The target is a domain of unknown function (DUF) from Eubacteriales bacteria, annotated from an E. rectale gene. The site on it brings together helices, a beta strand and neighboring loops, and the binder is a 126-residue nanobody.

Target sequence: MYTEAYKKLERSLTDNITEAQAKLGYSKNTMQFCYPLRTLNHFFNSEWEADEMNKALQEFIDFVAPRFGETRIEYKEHRFCFYLSEAAPTYVHEHKEKNEFIFELIQLLLKPDTSLETVTSFFKEWDKNCVIKEVNNDEFDILITFTDRDDPYYYCFKDEELQIVYHRFLPEDYEDFGF

Starting nanobody: EVQLVESGGGLVQPGGSLRLSCAASGFTLSSNSVIHWVRRAPGKGEELVARLILGSGYTYYADSVKGRFTISADISKNTAYLQMNSLRVEDTAVYYCARQEVYWDGDKLIVVRAHWGQGTLVTVSS

Predicted starting complex, target first:
């Protein structure tokens, strides 16, 4: 029984749905999210091949069905793709907390002329002890992580002259872009 | 050059209505455009009043104006609108239109710096 791994995967899917809704608005449409096999193995603390992972994910589908309804999984190009029915975005929309961090972050970024200073202040309002690192690679200027808030993501930003760039990584996915 | 020109402001009694226009020139409103109406009351900071994401049609409204204000756009006229109904004295402010291009490059969010209009004054008083 991999209940803790199932909870982490459900959280990841929920956060992806929340972010998509913040970016694009809510709609009653099916959604698709794909995860590399390596990422799923991190959730399960395992080194499974696709066949073994597929068995675990079939149990996950049953675990999440009361909330997400029907989910179809397809393995392609070393990735498992989750095809979510309309039930999943509906559930997430109806059960969104009033002050959901990811949703509010997107609303902040969509305000006219949001600066990195505004972004970093926003993170500190949610966690005074958040860690802000300069990373200064080709893709990003800063990486922000939470300390006191139970939030696993690396929040990455680049402030360019004419635009601001944002991406949210699971830590294991960030390592793939390189060091 | 890129310009946004607001119009439609003026003096109105409480309970009245106004429609603000925001005409774009030098660029075309597109599915990547996000339109904002922001107001600044005397002695107060900026308040985001309404936002429209043209591609999805998704709207946001400040709690203070929900049910009373409606943002819209007519792409054929390259113009965005703010319909303001049931106006209150506290709605008195300079109203600014702003436009950003927003792109979703894979999972990345790219938000281009806004272009702002000059503002139009709305005064609500007896």
């Amino acid at each position: 029984m991999y209940t803790e791994a199932y909870k982490k995967l459900e959280r990841s899917l929920t956060d992806n749905i929340t972010e998509a809704q913040a970016k694009l608005g809510y709609s009653k449409n099916t959604m698709q999210f794909c995860y590399p096999l390596r990422t799923l193995n991190h959730f399960f603390n395992s080194e499974w091949e696709a066949d073994e992972m597929n068995k675990a994910l079939q149990e996950f589908i049953d675990f999440v069905a009361p909330r997400f309804g029907e989910t179809r999984i397809e393995y392609k190009e070393h990735r498992f793709c989750f095809y979510l029915s309309e039930a999943a975005p509906t559930y997430v929309h109806e059960h969104k907390e009033k002050n959901e961090f990811i949703f509010e972050l997107i609303q902040l970024l969509l305000k006219p002329d949001t600066s990195l200073e505004t972004v970093t202040s926003f993170f500190k309002e949610w966690d005074k002890n958040c860690v802000i690192k300069e990373v200064n690679n080709d893709e990003f200027d800063i990486l922000i992580t939470f300390t006191d808030r139970d939030d696993p993501y690396y929040y990455c930003f680049k402030d360019e002259e004419l635009q601001i760039v944002y991406h949210r990584f699971l830590p294991e996915d960030y390592e793939d872009f390189g060091f | 050059e890129v310009q946004l020109v607001e119009s439609g402001g003026g003096l109105v009694q409480p309970g009245g209505s106004l429609r603000l226009s925001c005409a774009a020139s030098g660029f075309t409103l597109s599915s990547n455009s996000v339109i904002h109406w922001v107001r600044r009351a005397p002695g107060k900071g900026e308040e985001l009043v309404a936002r429209l994401i043209l591609g999805s049609g998704y709207t946001y409204y400040a709690d203070s104006v929900k049910g009373r204000f409606t943002i819209s756009a007519d792409i054929s006229k390259n113009t965005a609108y703010l319909q303001m109904n049931s106006l209150r004295v506290e709605d008195t402010a300079v109203y600014y239109c702003a436009r950003q291009e927003v792109y979703w490059d894979g999972d990345k969010l790219i938000v281009v710096r806004a272009h702002w209009g000059q503002g139009t004054l709305v005064t609500v008083s007896s």

Every structure here, and every verdict on whether binding rises, falls or holds, is computed rather than measured. Residues are numbered sequentially along each chain, not by an antibody scheme. All mutations are in the nanobody, and each mutant is compared with the baseline, the best design up to that point.

The first mutant is Q100N+V102F, in the CDR3 loop. Gln100 only grazes the target from Leu110 to Asp113, while Val102 rests on target Leu110. Our model estimates that the pair boosts binding, so it becomes the baseline. Asn100 hydrogen-bonds to the backbone of target Leu110 and Lys111, and Phe102 stays on Leu110. The shorter amide may suit that backbone, though either mutation could be responsible.

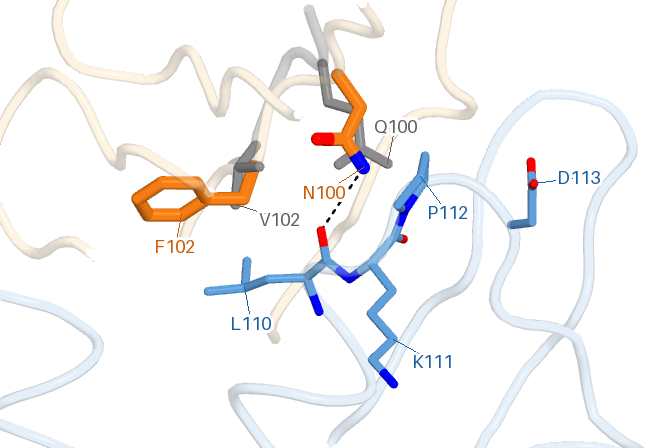
Q100N+V102F beside target Leu110 to Asp113, with old side chains in gray, new ones in orange and target residues in blue. In every panel, a dashed line is a polar contact in that particular model; the text goes by what most predictions agree on, which may be fewer bonds.

In Y58F+W104F+A114I, the original Tyr58 skims target Tyr26 and His93, Trp104 lies against target Lys23 and hydrogen-bonds to its backbone, and Ala114 sits on target Pro112. Here is the call: predicted binding is sharply down. The pose shifts, Phe104 lacks the hydrogen bond, and Ile114 makes no lasting contact, although Phe58 meets target Gly25. Isoleucine may be too bulky for the space beside the proline.

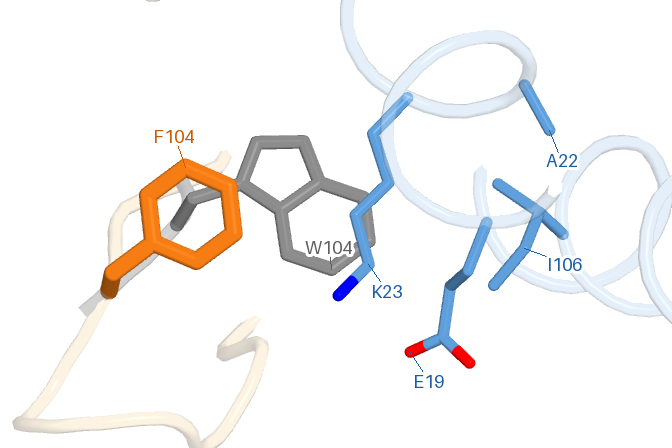
W104F with target Glu19, Ala22, Lys23 and Ile106.

K108N+L109W+A114L changes that alanine along with two other CDR3 residues. Lys108 forms a salt bridge with target Glu139, and the binder's Leu109 pairs backbones with target Tyr166. Once these mutations are introduced, the predicted interaction weakens greatly. No reliable binding geometry emerges, so lost charge and added bulk are only suspects.

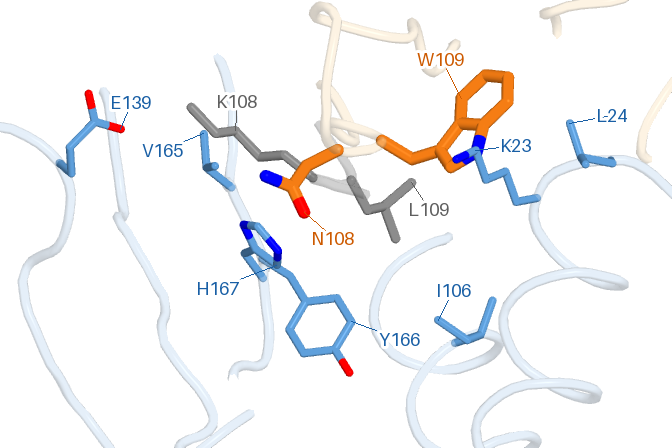
L109W+K108N laid onto the earlier design's pose, with target residues including Glu139, Val165, Tyr166 and His167.

R51E+I110W replaces CDR2's Arg51, which hydrogen-bonds to target Gln107, and CDR3's Ile110, which lies across target Gln163 and Val165. When it is modeled, the complex is strongly destabilized. The nanobody cannot be placed with confidence, leaving no contacts to distinguish the effect of the charge reversal from that of the large ring.

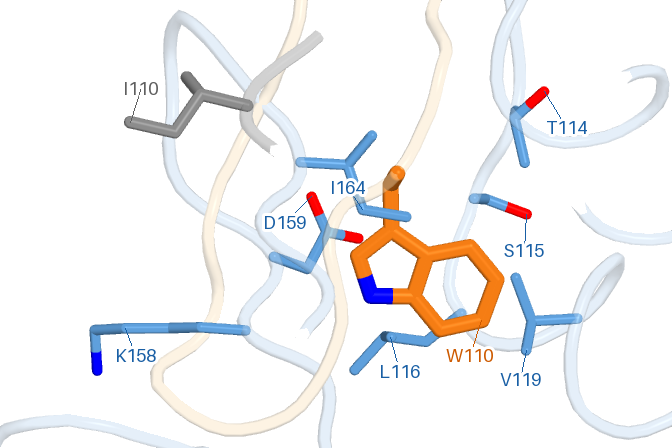
I110W laid onto the earlier design's pose, with target residues including Leu116, Val119, Asp159 and Ile164.

Next comes F102V+V112R+R113H. Phe102 touches target Leu110, and Val112 brushes target Leu162 and Gln163. Arg113 forms a salt bridge with target Asp159 and hydrogen-bonds to the backbone of target Thr114 and Glu160. This mutant is predicted to perform worse than the baseline. Val102 keeps its contact and Arg112 leans on Gln163, while His113 reaches the backbone of target Glu161 but loses the salt bridge. That loss is a plausible cause, though the binder's Asn100 also gives up its hydrogen bonds.

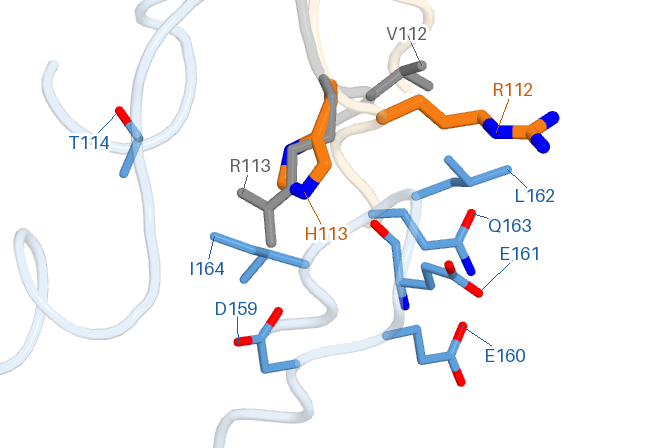
R113H+V112R with target Thr114 and Asp159 to Ile164.

In I53V+F102L+W104Y, Ile53 starts at the fringe of target Leu110, Phe102 directly against it, and Trp104 on target Lys23. Our model estimates that the trio diminishes binding. Val53 and Leu102 keep similar contacts, and Tyr104 touches target Lys23 and Leu24 without tryptophan's hydrogen bond. With gains and losses elsewhere too, the contacts offer no single explanation.

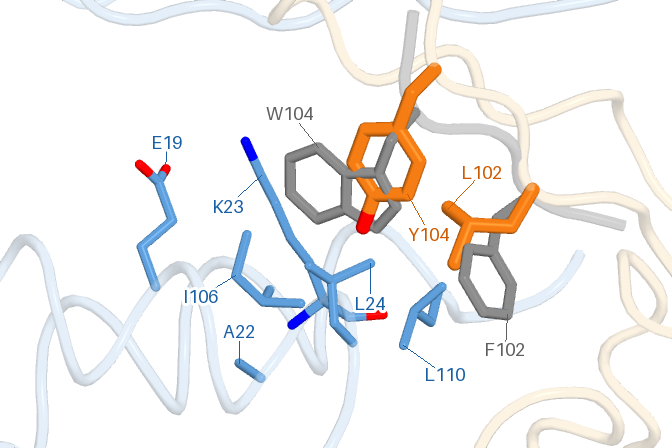
W104Y+F102L with target residues including Lys23, Leu24 and Leu110.

R113S changes only the arginine that bridges to target Asp159 and pairs backbones with target Leu162. The computed call is that binding is far down. Ser113 preserves the backbone pairing, but the salt bridge and the bonds to target Thr114 and Glu160 disappear. This single mutation points to arginine's reach and positive charge as what suits this acidic patch.

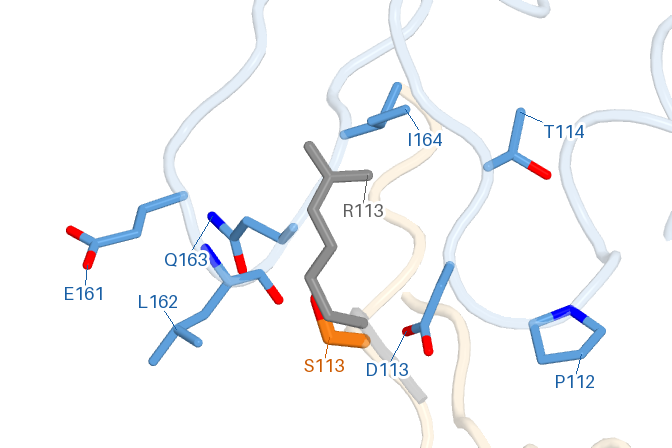
R113S with target Pro112 to Thr114 and Glu161 to Ile164.

V111F enlarges a valine that nestles against target Leu109 and Leu110 and pairs backbones with target Ile164. With it in place, the predicted interaction weakens. Phe111 keeps those contacts and adds target Tyr166, but the binder's Leu109 and Arg113 each lose an interaction. The ring may fit only at its neighbors' expense.

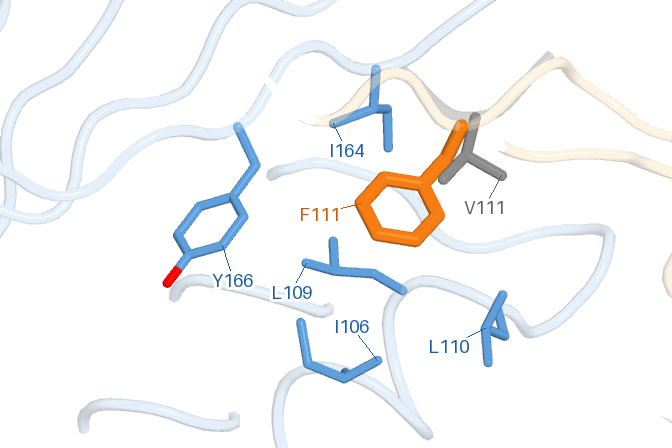
V111F with target Ile106, Leu109, Leu110, Ile164 and Tyr166.

N32D+Y58A+F102V spans all three CDRs. Asn32 has no stable partner, Tyr58 hardly reaches the target, and Phe102 rests on target Leu110. When this mutant is modeled, the complex is stabilized, and it becomes the baseline. Asp32 forms a salt bridge with target Lys23, Val102 hydrogen-bonds to that lysine through its own backbone, and the binder's Ser56 engages target Leu24. These gains may outweigh the loss of Asn100's hydrogen bonds, but no one mutation can claim the credit.

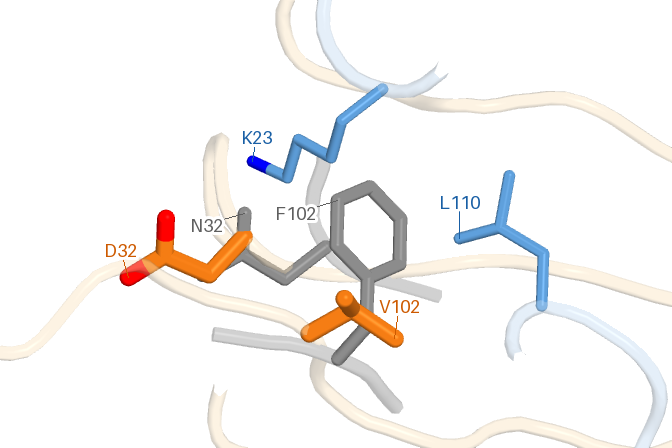
F102V+N32D with target Lys23 and Leu110.

I53F alters a CDR2 residue that only skims target Ala22, Lys23 and Leu110. The mutant is expected to perform worse than the baseline. Phe53 settles on Leu110, but the binder's Asp32 loses its salt bridge and Ser56 no longer presses against target Leu24. The extra hydrophobic contact apparently does not repay the disturbance.

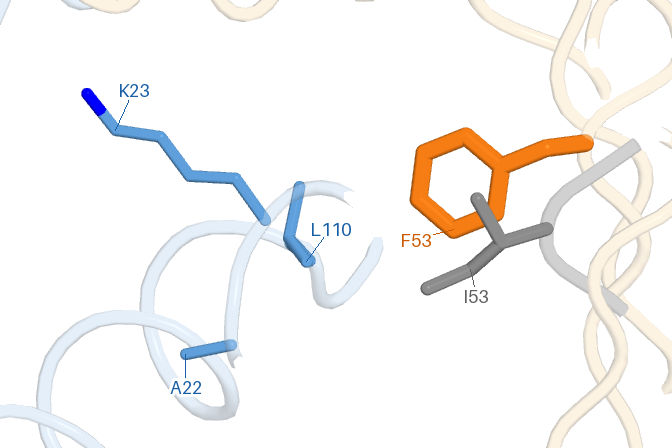
I53F with target Ala22, Lys23 and Leu110.

Y103Q+L109Y+A114V replaces Tyr103, which grazes target Lys23, the binder's Leu109, which lies on target Tyr166, and Ala114, which meets target Pro112 and Asp113. Our model estimates that binding is greatly diminished, and it finds no dependable pose. Every mutant that enlarges Ala114 has now fared very poorly, suggesting a tight space, although each carried other mutations.

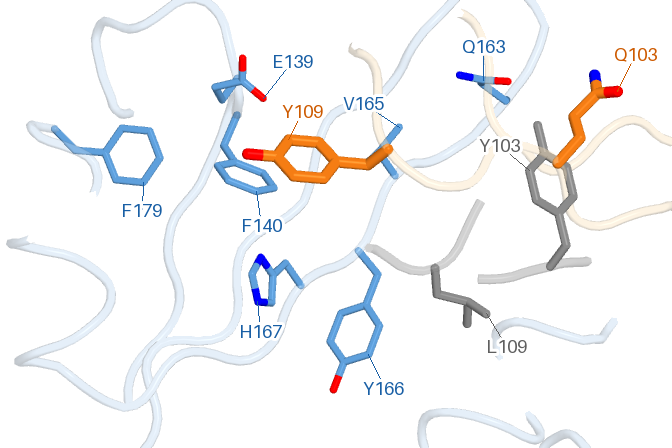
L109Y+Y103Q laid onto the earlier design's pose, with target residues including Phe140, Val165, Tyr166 and His167.

K108Y+V112Q+R113F changes the lightly engaged Val112 and the residues that bridge to target Glu139 and Asp159. Here is the call: predicted binding is steeply down. There is no trustworthy geometry to inspect, but neutral aromatic rings cannot supply either salt bridge, and the result agrees with R113S.

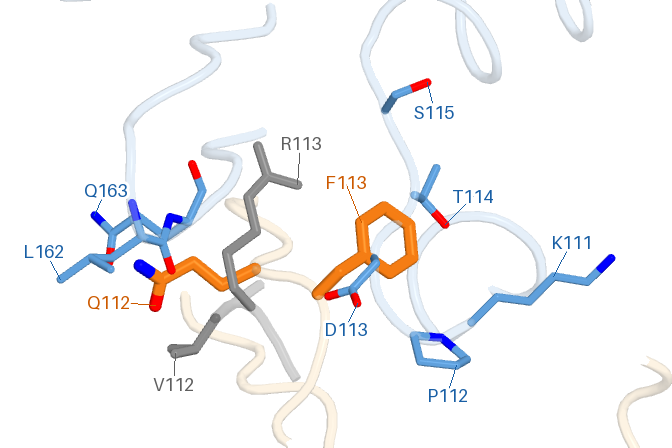
R113F+V112Q laid onto the earlier design's pose, with target Lys111 to Ser115, Leu162 and Gln163.

In S33D+V111I, Ser33 has no regular target contact, while Val111 touches target Leu109 and pairs with target Ile164. Once both are introduced, the predicted interaction is about the same, and the baseline stays. Asp33 finds no partner, and Ile111 keeps valine's contacts while also leaning on Ile164. Position 111 seems to accept a small aliphatic extension more readily than a ring.

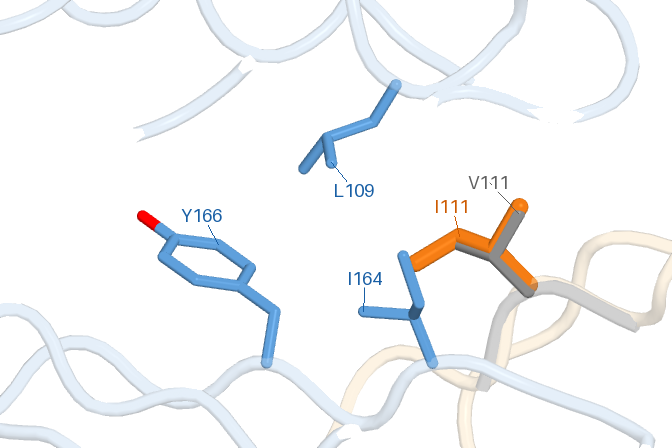
V111I with target Leu109, Ile164 and Tyr166.

R51Y+I53A+I110Y replaces Arg51 on target Gln107 and Leu110, the peripheral Ile53, and Ile110 on target Gln163 and Val165. In the model, the complex is destabilized. Both tyrosines retain their predecessors' contacts, but Ala53 is out of reach, and the binder's Asp32 and Val102 lose their polar bonds to target Lys23. As with I53F, the cost may lie around that lysine.

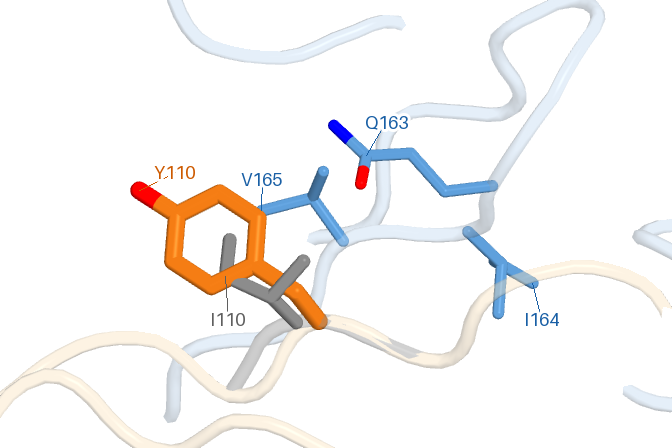
I110Y with target Gln163, Ile164 and Val165.

G55E adds a side chain at a CDR2 position with no consistent target contact. The mutant is predicted to perform better than the baseline and replaces it. Glu55 lies against target Leu24 and forms a salt bridge with target Lys23, which the binder's Asp32 relinquishes. Glutamate may be the better-placed partner, supplying both charge and packing.

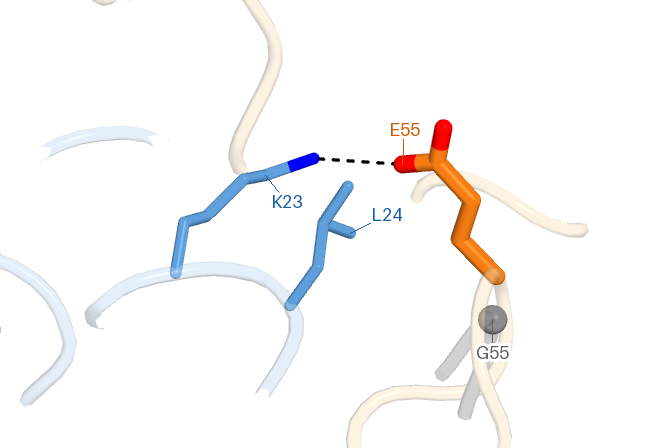
G55E with target Lys23 and Leu24.

The best design overall is N32D+G55E+Y58A+Q100N, with position 102 back at valine. Its interface is modeled confidently, and its predicted binding is far better than that of the start.

Final nanobody: EVQLVESGGGLVQPGGSLRLSCAASGFTLSSDSVIHWVRRAPGKGEELVARLILESGATYYADSVKGRFTISADISKNTAYLQMNSLRVEDTAVYYCARNEVYWDGDKLIVVRAHWGQGTLVTVSS

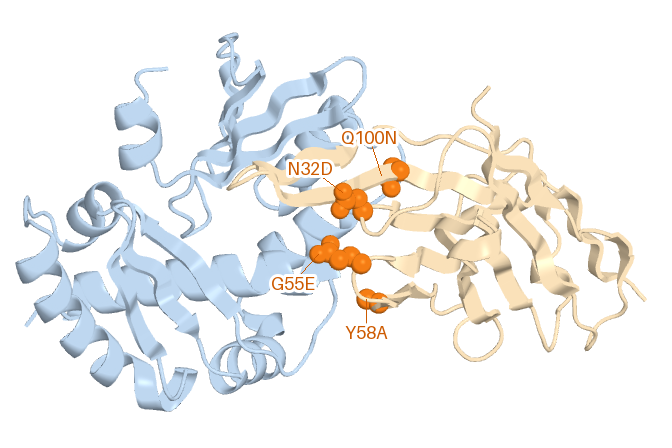
The final complex, with the target in pale blue, the binder in pale orange and side chains that differ from the start as orange spheres.

The predictions favor a CDR3 that runs alongside the target's strand, with binder Leu109, Val111 and Arg113 pairing backbones with target Tyr166, Ile164 and Leu162. Positive charges flank this stretch: Arg113 meets target Asp159, and Lys108, never tested alone, meets target Glu139. Modest aliphatic side chains suit binder positions 109 to 111, and a small Ala114 joins His36 and Trp116 around target Pro112.

At the helices, the predictions favor an acidic partner for target Lys23, best supplied here by Glu55, while binder Arg51, Ile53 and Val102 cover target Leu110. They argue most directly against giving up Arg113 or placing phenylalanine at binder position 53 or 111. On the less certain evidence of combined mutations, they also discourage enlarging Ala114, replacing Trp104 and putting aromatic rings at positions 108 to 110.